# A minibinder against a leucine-rich repeat protein

The target was a leucine-rich repeat domain-containing protein from Planctomycetota, and the sequence used may be just one domain of it. The binding site spread across a set of strands and their adjoining loops, which presented a mixture of charged, polar and aromatic side chains.

Target sequence: MAGRKTRELMVTGFVLAAIGLPGCGGPEPDAEAKKVAQWVLKAGGTLTVSGAQRRIQSPADLPSGEFAILTIDLSQRPVRDKDLTNLIGLKNLQRLGLYQTEITDKGLKYLSGLQSLTELELSYTSITDKGLAELVKLKNLQKVYLTGTAVTDEGIKKLKEALPSVTVIRL

Starting binder, a helical design of 83 residues: NEEDEKKFEEMMKRLHYLMSQLRWAKLEEEEFGESEESRKEREELERLSEEQMANIYEFLVEKGMLEKHKERFSRAVELYYSQ

A model of the two together, with the target as the first chain:
């Protein structure tokens, strides 16, 4: 009895948490979530948050009350290293898109606290092997995109040694 | 020539961008379920990606660059269909 009910509860709870439905133990809200979301939207990015039914593309789409930020896409936005300080403290961020932004290895240090991060898009940025050293701090990272960067096979090998579950996409 | 190589790189960069956006659209559908709006966005990104792959292939053939870049182009196509 306990095994079946526990497994069914865990599966149901996982699905509800992934889509942010209330009443199921969804992710703990981020303390500065509204401020961060507004910054993302002002930069021209998009995000997904707990309690919303779709991608947020404008401030009017943000849910009322507290929420967790689950994904942020800032691809092709004029985002620089110092702008990534806005992401510090996010506890629930699972995916971050920085495709073709102006970030460098120095900016990656601001991502080290994003312990829920599973996917990171860095293609066509100025990341080098030095930046990969900062990514080893992201213990849950599962996939990183590095197409069009200056990383080397040696840097990727070291990253995979530190994070054995990570998949690196470099086309 | 150098101009053609730069054009190829621009075309590949556009393809990679479209594939990245398609991935985001698919992951959001997995998270929230499909809607009419999300389906239209995903299908448009699929159409644009496949059109760009065709454009790159035709460009490589026209410029006699296919053998030089075939492996790299093929890897992108394989990724598109596997994701």
């Amino acid at each position: 009895m306990a095994g079946r009910k526990t497994r069914e509860l865990m599966v149901t709870g996982f699905v509800l948490a992934a889509i942010g439905l209330p009443g199921c133990g969804g992710p703990e809200p981020d303390a500065e979530a509204k401020k961060v979301a507004q910054w993302v939207l002002k930069a021209g990015g998009t995000l997904t948050v707990s309690g919303a039914q779709r991608r947020i593309q404008s401030p009017a789409d943000l849910p009322s009350g507290e929420f967790a930020i689950l994904t942020i896409d800032l691809s092709q936005r004029p985002v620089r290293d110092k702008d990534l300080t806005n992401l510090i403290g996010l506890k629930n961020l699972q995916r971050l898109g920085l495709y073709q932004t102006e970030i460098t290895d120095k900016g990656l240090k601001y991502l080290s606290g994003l312990q829920s991060l599973t996917e990171l898009e860095l293609s066509y940025t100025s990341i080098t092997d030095k930046g990969l050293a900062e990514l080893v701090k992201l213990k849950n990272l599962q996939k990183v995109y590095l197409t069009g960067t200056a990383v080397t096979d040696e840097g990727i090998k070291k990253l995979k040694e530190a994070l054995p579950s990570v998949t690196v996409i470099r086309l | 020539n150098e101009e053609d190589e730069k054009k190829f790189e621009e075309m590949m960069k556009r393809l990679h961008y479209l594939m990245s956006q398609l991935r985001w659209a698919k992951l959001e559908e997995e998270e929230f379920g499909e809607s009419e709006e999300s389906r239209k966005e995903r299908e448009e990104l699929e159409r644009l990606s496949e059109e760009q792959m065709a454009n790159i292939y035709e460009f490589l053939v026209e410029k006699g660059m296919l053998e030089k870049h075939k492996e790299r182009f093929s890897r992108a196509v394989e990724l598109y269909y596997s994701q």

All structures and outcomes described here were computed, and none was measured in an experiment.

The binder's helix 1 lay across the site, from target Y99 and Y124 at one end to target R54 and R55 at the other. Helix 2 also reached R55, while helix 3 touched target L171. Each round made one or two replacements in the best design so far.

## Helix 1 across the strands and loops

Round 1 combined Q21→N + E28→Q and scored far below the starting design. Binder Q21 had donated or accepted a hydrogen bond at target D73, and binder E28 had formed a salt bridge with target R55. Asparagine shortened the first side chain and glutamine neutralized the second. No reliable binding arrangement was predicted, and either change could have been responsible.

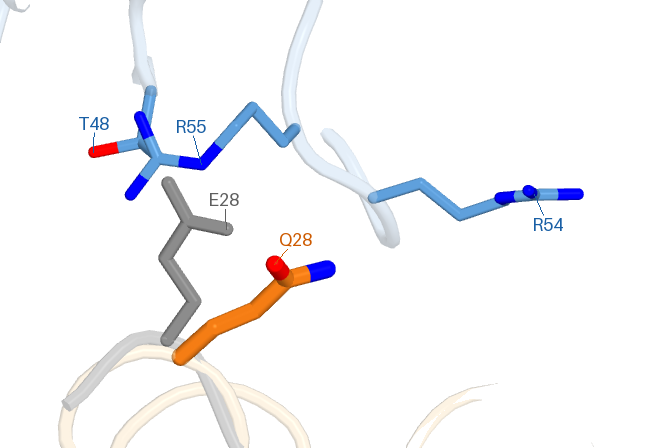
E28→Q beside target T48, R54 and R55, with the old side chain in gray, the new one in orange and target residues in blue. Throughout, dashed lines are the polar contacts of just the one model drawn; the text counts only contacts that most of the models share.

In round 2, L27→E scored above the starting design. The leucine in helix 1 had rested against target R95. Glutamate preserved that contact and added a salt bridge, which probably outweighed its closeness to the like charge of target E119. The replacement was carried forward.

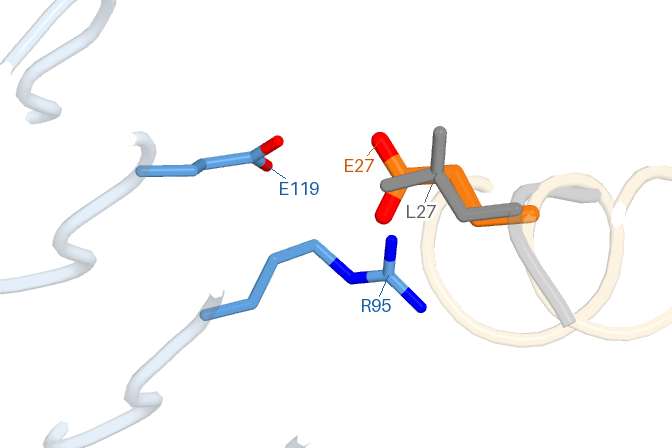
L27→E with target R95 and E119.

Round 3 tried K13→L, which scored far below the best design so far. The lysine lay against target Y124 and took part in a backbone hydrogen bond with target Y99. With leucine, the binder could not be placed with any certainty. Lysine's long, flexible chain and charged tip may suit this spot, although the contacts did not establish why.

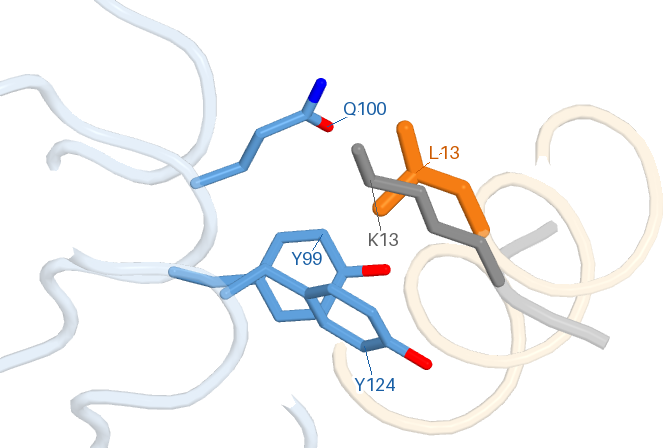
K13→L near target Y99, Q100 and Y124.

R23→L, in round 4, scored far below the best design so far. This arginine had formed salt bridges with target E119 and E121, and had both packed against and hydrogen-bonded to target Y145. Leucine offered neither charge nor a side-chain hydrogen-bond donor to this acidic patch, a likely reason that no dependable complex emerged.

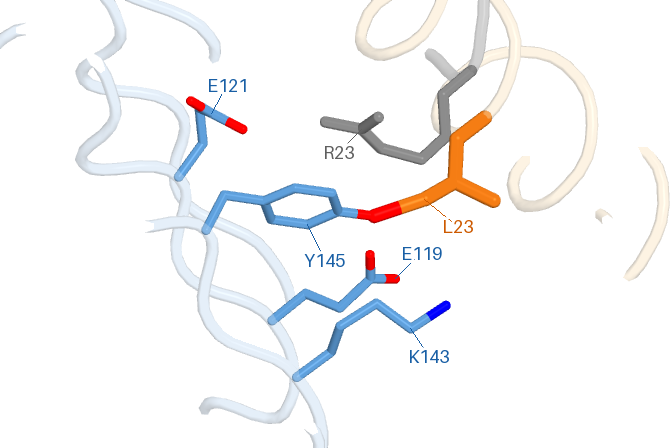
R23→L among target E119, E121, K143 and Y145.

With Y17→S in round 5, the design scored far below the best so far. The binder's tyrosine had packed against target Q76 and Y99, with a hydrogen bond to Q76 and a backbone hydrogen bond involving Y99. Serine retained a hydroxyl but presumably lacked the reach and surface of the ring, and the binder's position became uncertain.

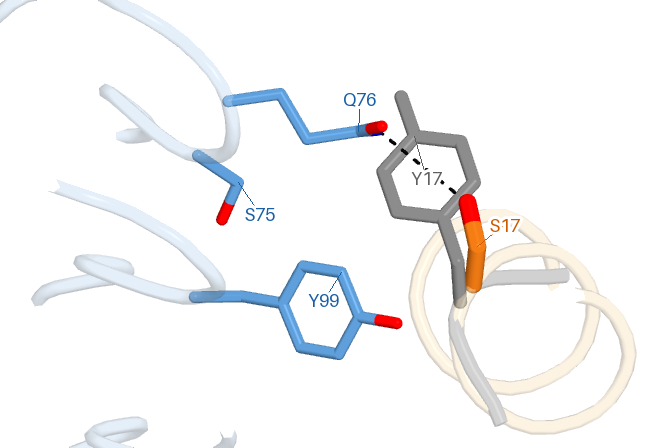
Y17→S next to target S75, Q76 and Y99.

Round 6 paired R23→Q + E28→K and scored far below the best design so far, with no trustworthy model of the complex. Glutamine removed the positive charge facing target E119 and E121. Lysine put a positive charge beside target R55, where E28 had made a salt bridge and a hydrogen bond to the backbone. Both changes plausibly spoiled charge matching, but their effects could not be separated.

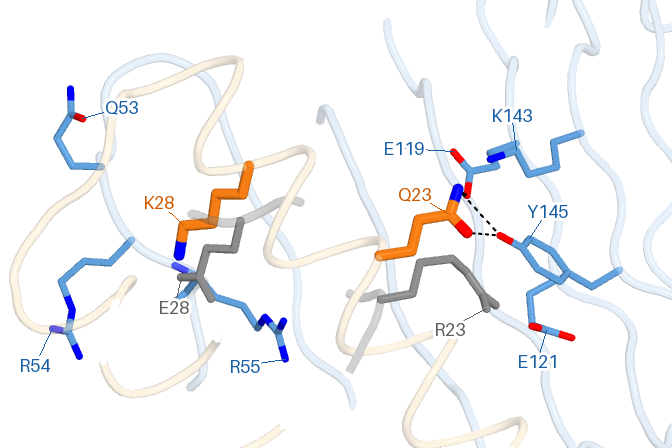
R23→Q + E28→K with target R54, R55, E119, E121 and Y145.

The round 7 pair, K13→Y + W24→Y, scored far below the best design so far. Binder W24 had spread over target T71, I72, D73, R95 and L96 in the strands, and tyrosine offered a smaller ring. The other replacement swapped the flexible lysine beside target Y124 for a rigid aromatic group. The prediction settled on no convincing arrangement, and since position 13 also changed, the cost of losing tryptophan remained unknown.

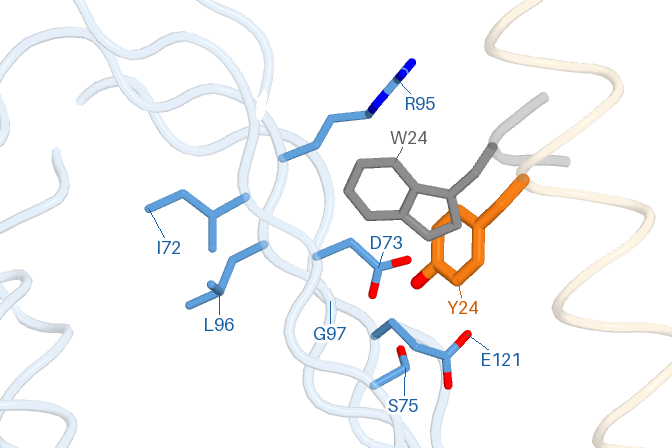
W24→Y over target I72, D73, R95, L96 and G97.

In round 8, F32→G scored far below the best design so far. The phenylalanine, near the end of helix 1, had covered target T48, Q53 and R54. Glycine removed that surface and also tends to destabilize helices. Either effect could explain why the binder no longer had a well-defined position.

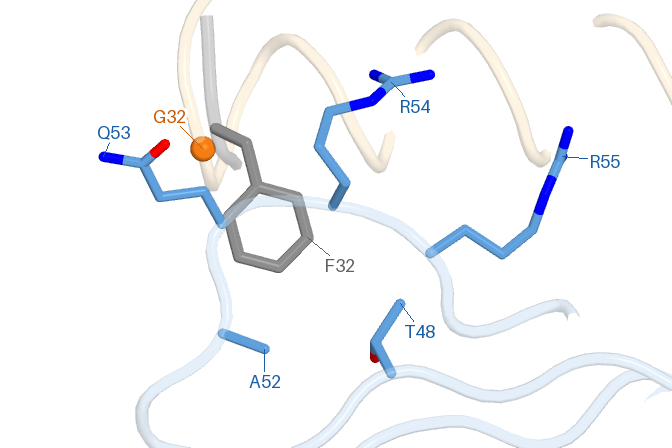
F32→G beside target T48, Q53 and R54.

## The middle of helix 1 and the edge at helix 3

Round 9 introduced S20→F + L79→H and scored above the best design so far. Binder S20 had hydrogen-bonded to target E121, whereas phenylalanine packed across D73, S75, Y99 and E121. In helix 3, histidine maintained the leucine's contact with target L171 and also reached I169. Binder W24 meanwhile left target T71, gained contact with G97 and E119, and hydrogen-bonded to E119. Fuller coverage of the strands probably helped, though neither replacement could claim the gain alone. Both were kept.

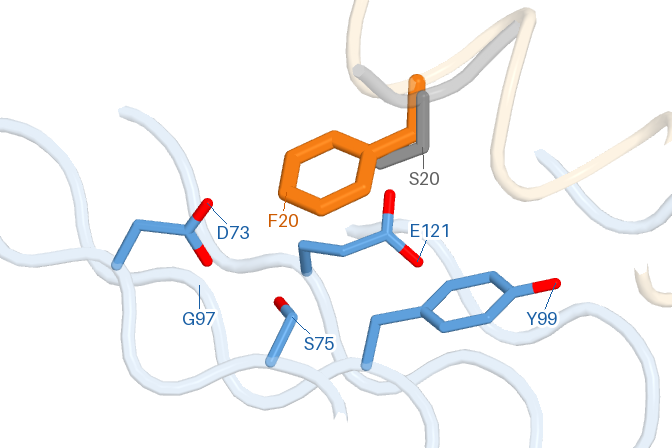
S20→F over target D73, S75, Y99 and E121.

Y17→A + R75→K followed in round 10 and scored far below the best design so far. Alanine still touched target Y99, backbone hydrogen bond included, but no longer reached Q76. In helix 3, R75 had only grazed target R170 and L171, while lysine bonded to the R170 backbone and lay against L171. Elsewhere, binder K13, Q21 and W24 lost their hydrogen bonds to target Y99, D73 and E119, respectively. Given round 5, the missing ring was the likelier cause.

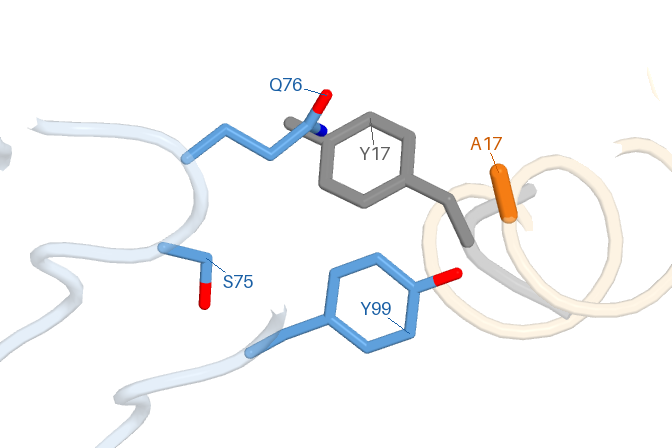
Y17→A near target S75, Q76 and Y99.

In round 11, A76→M scored below the best design so far. The alanine in helix 3 had made no lasting contact, and methionine reached target L171. At the same time, binder H16 switched its hydrogen bond from target Y124 to T147. The extra bulk may have disturbed neighboring packing, so an added contact was no guarantee of improvement.

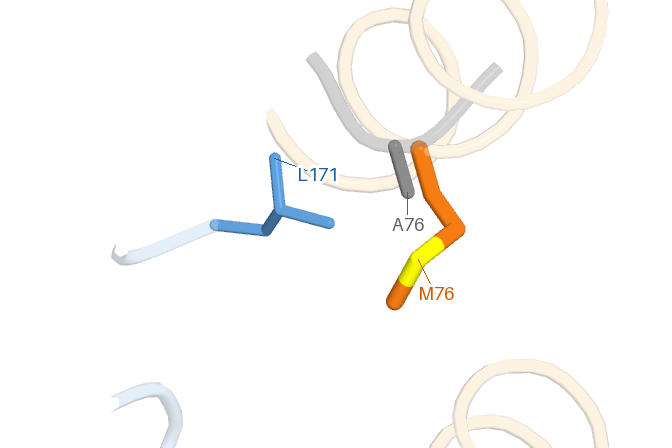
A76→M beside target L171.

Round 12 tested Y17→Q + E31→Q, which scored far below the best design so far. Glutamine 17 touched target Y99 but lost both the backbone hydrogen bond and the packing against Q76. Binder E31 had contacted target F14 and formed a salt bridge with R95, whereas its neutral replacement lay against T48. Binder Q21 also lost its hydrogen bond to target D73, and W24 came away from E119. The result again suggested a preference for the ring at 17, but the lost charge may have contributed.

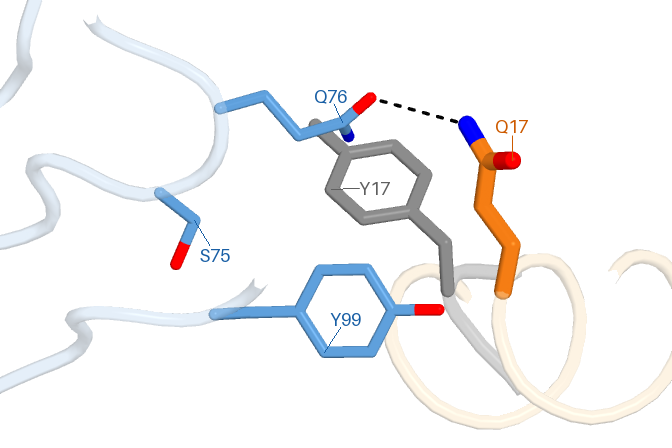
Y17→Q with target S75, Q76 and Y99.

## Charged patches and the flanking loops

S35→D, in round 13, scored about level with the best design so far and was not kept. The serine, in the loop after helix 1, had no regular partner on the target. Aspartate formed a salt bridge with target R54. Exposed ion pairs compete with water, which may be why this one brought no clear benefit.

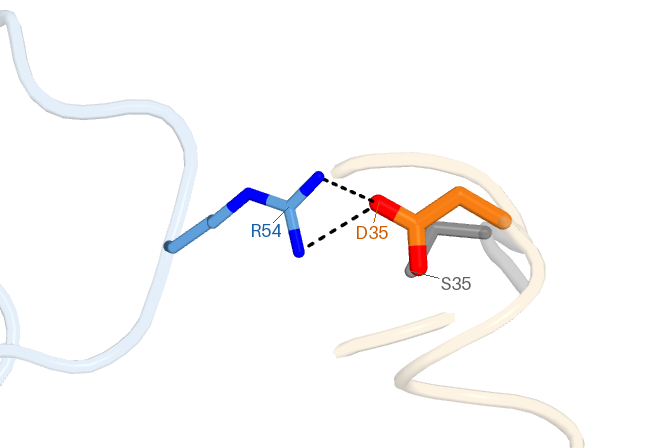
S35→D beside target R54.

Round 14 made the replacement R23→K and scored far below the best design so far. Lysine still lay against target Y145, but the hydrogen bond to it and the salt bridges to E119 and E121 disappeared. Binder F20 also lost contact with target Y99, and W24 with E119. Positive charge alone was apparently insufficient. Arginine's broad guanidinium group can engage several partners at once, an explanation that also fitted the leucine and glutamine variants.

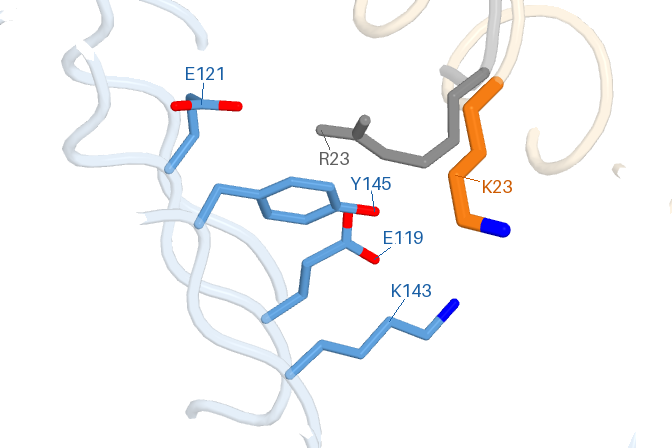
R23→K among target E119, E121, K143 and Y145.

In round 15, E41→V scored much the same as the best design so far, which stayed in place. Valine gave up the salt bridge from helix 2 to target R55 and found no steady contact instead. That bridge seemed dispensable, perhaps because binder E28 already paired with the same arginine.

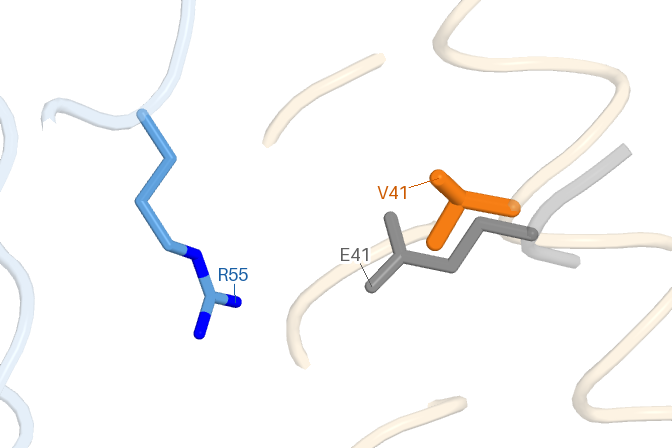
E41→V near target R55.

M12→Y + E37→K scored below the best design so far in round 16. Binder M12 had only brushed target Y124, and tyrosine packed against L171 instead. Binder E37 had formed a salt bridge with target R54, while lysine merely skimmed Q57. Binder H16 moved its hydrogen bond from target Y124 to T147, and Y17 lost its backbone bond with Y99. Either the charge reversal or the new ring could have caused the decline.

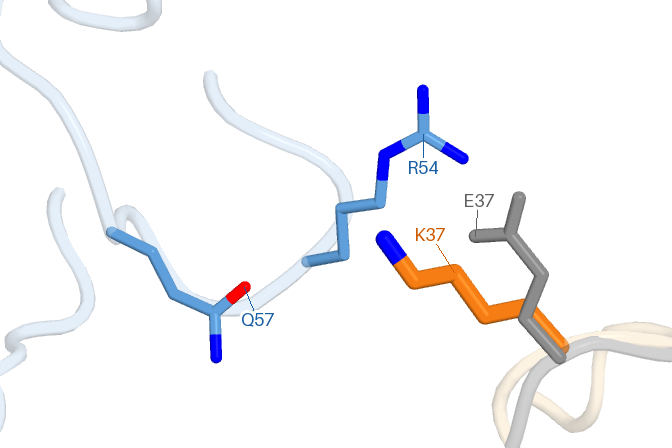
E37→K with target R54 and Q57.

Round 17 tried H16→V, and it scored above the best design so far. The histidine in helix 1 had hydrogen-bonded to target Y124 and packed against Y124, T147 and L171. Valine packed against Y99, Y124 and T147. Binder E9 gained a hydrogen bond to target Y124, R72 gained one to the L171 backbone, and F32 gained contact with R54, although Y17 lost its backbone bond with Y99. A compact nonpolar group probably fitted better between the target's tyrosines, and the replacement was retained.

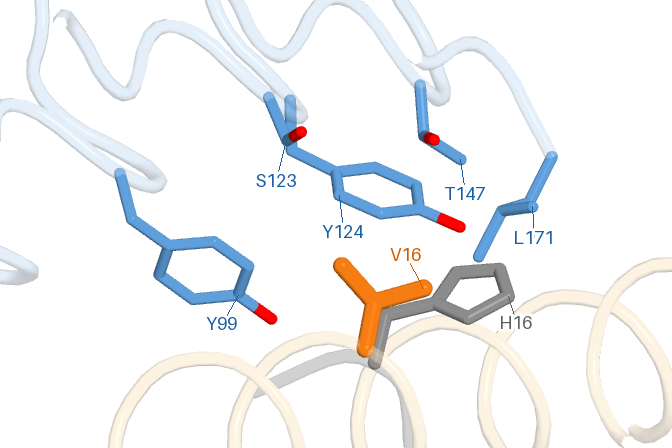
H16→V among target Y99, Y124, T147 and L171.

## The whole interface

The best design overall carried H16→V + S20→F + L27→E + L79→H. It scored far above the starting design, and its interface was predicted with confidence.

Final sequence: NEEDEKKFEEMMKRLVYLMFQLRWAKEEEEEFGESEESRKEREELERLSEEQMANIYEFLVEKGMLEKHKERFSRAVEHYYSQ

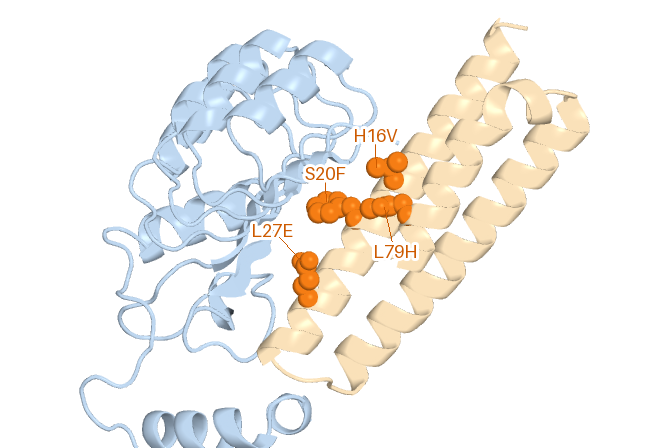
The final complex, with the target in pale blue, the binder in pale orange and side chains that differ from the start as orange spheres.

The predictions favored an interface carried by helix 1. Single replacements pointed to binder K13 beside target Y124, Y17 against Q76 and Y99, R23 facing E119, E121 and Y145, and F32 over T48, Q53 and R54. They also favored compact, nonpolar valine at 16 and glutamate at 27, opposite target R95. Support for the binder's aromatic F20 and W24, polar Q21 and H79, and acidic E28, E31 and E37 was less direct, because those positions changed only in pairs.

At the margins, adding a salt bridge at 35 or removing one at 41 made little predicted difference. The changes to avoid, by these predictions, were stripping the rings from 17 or 32, putting leucine at 13, adding methionine's bulk at 76, and replacing the arginine at 23, even with lysine.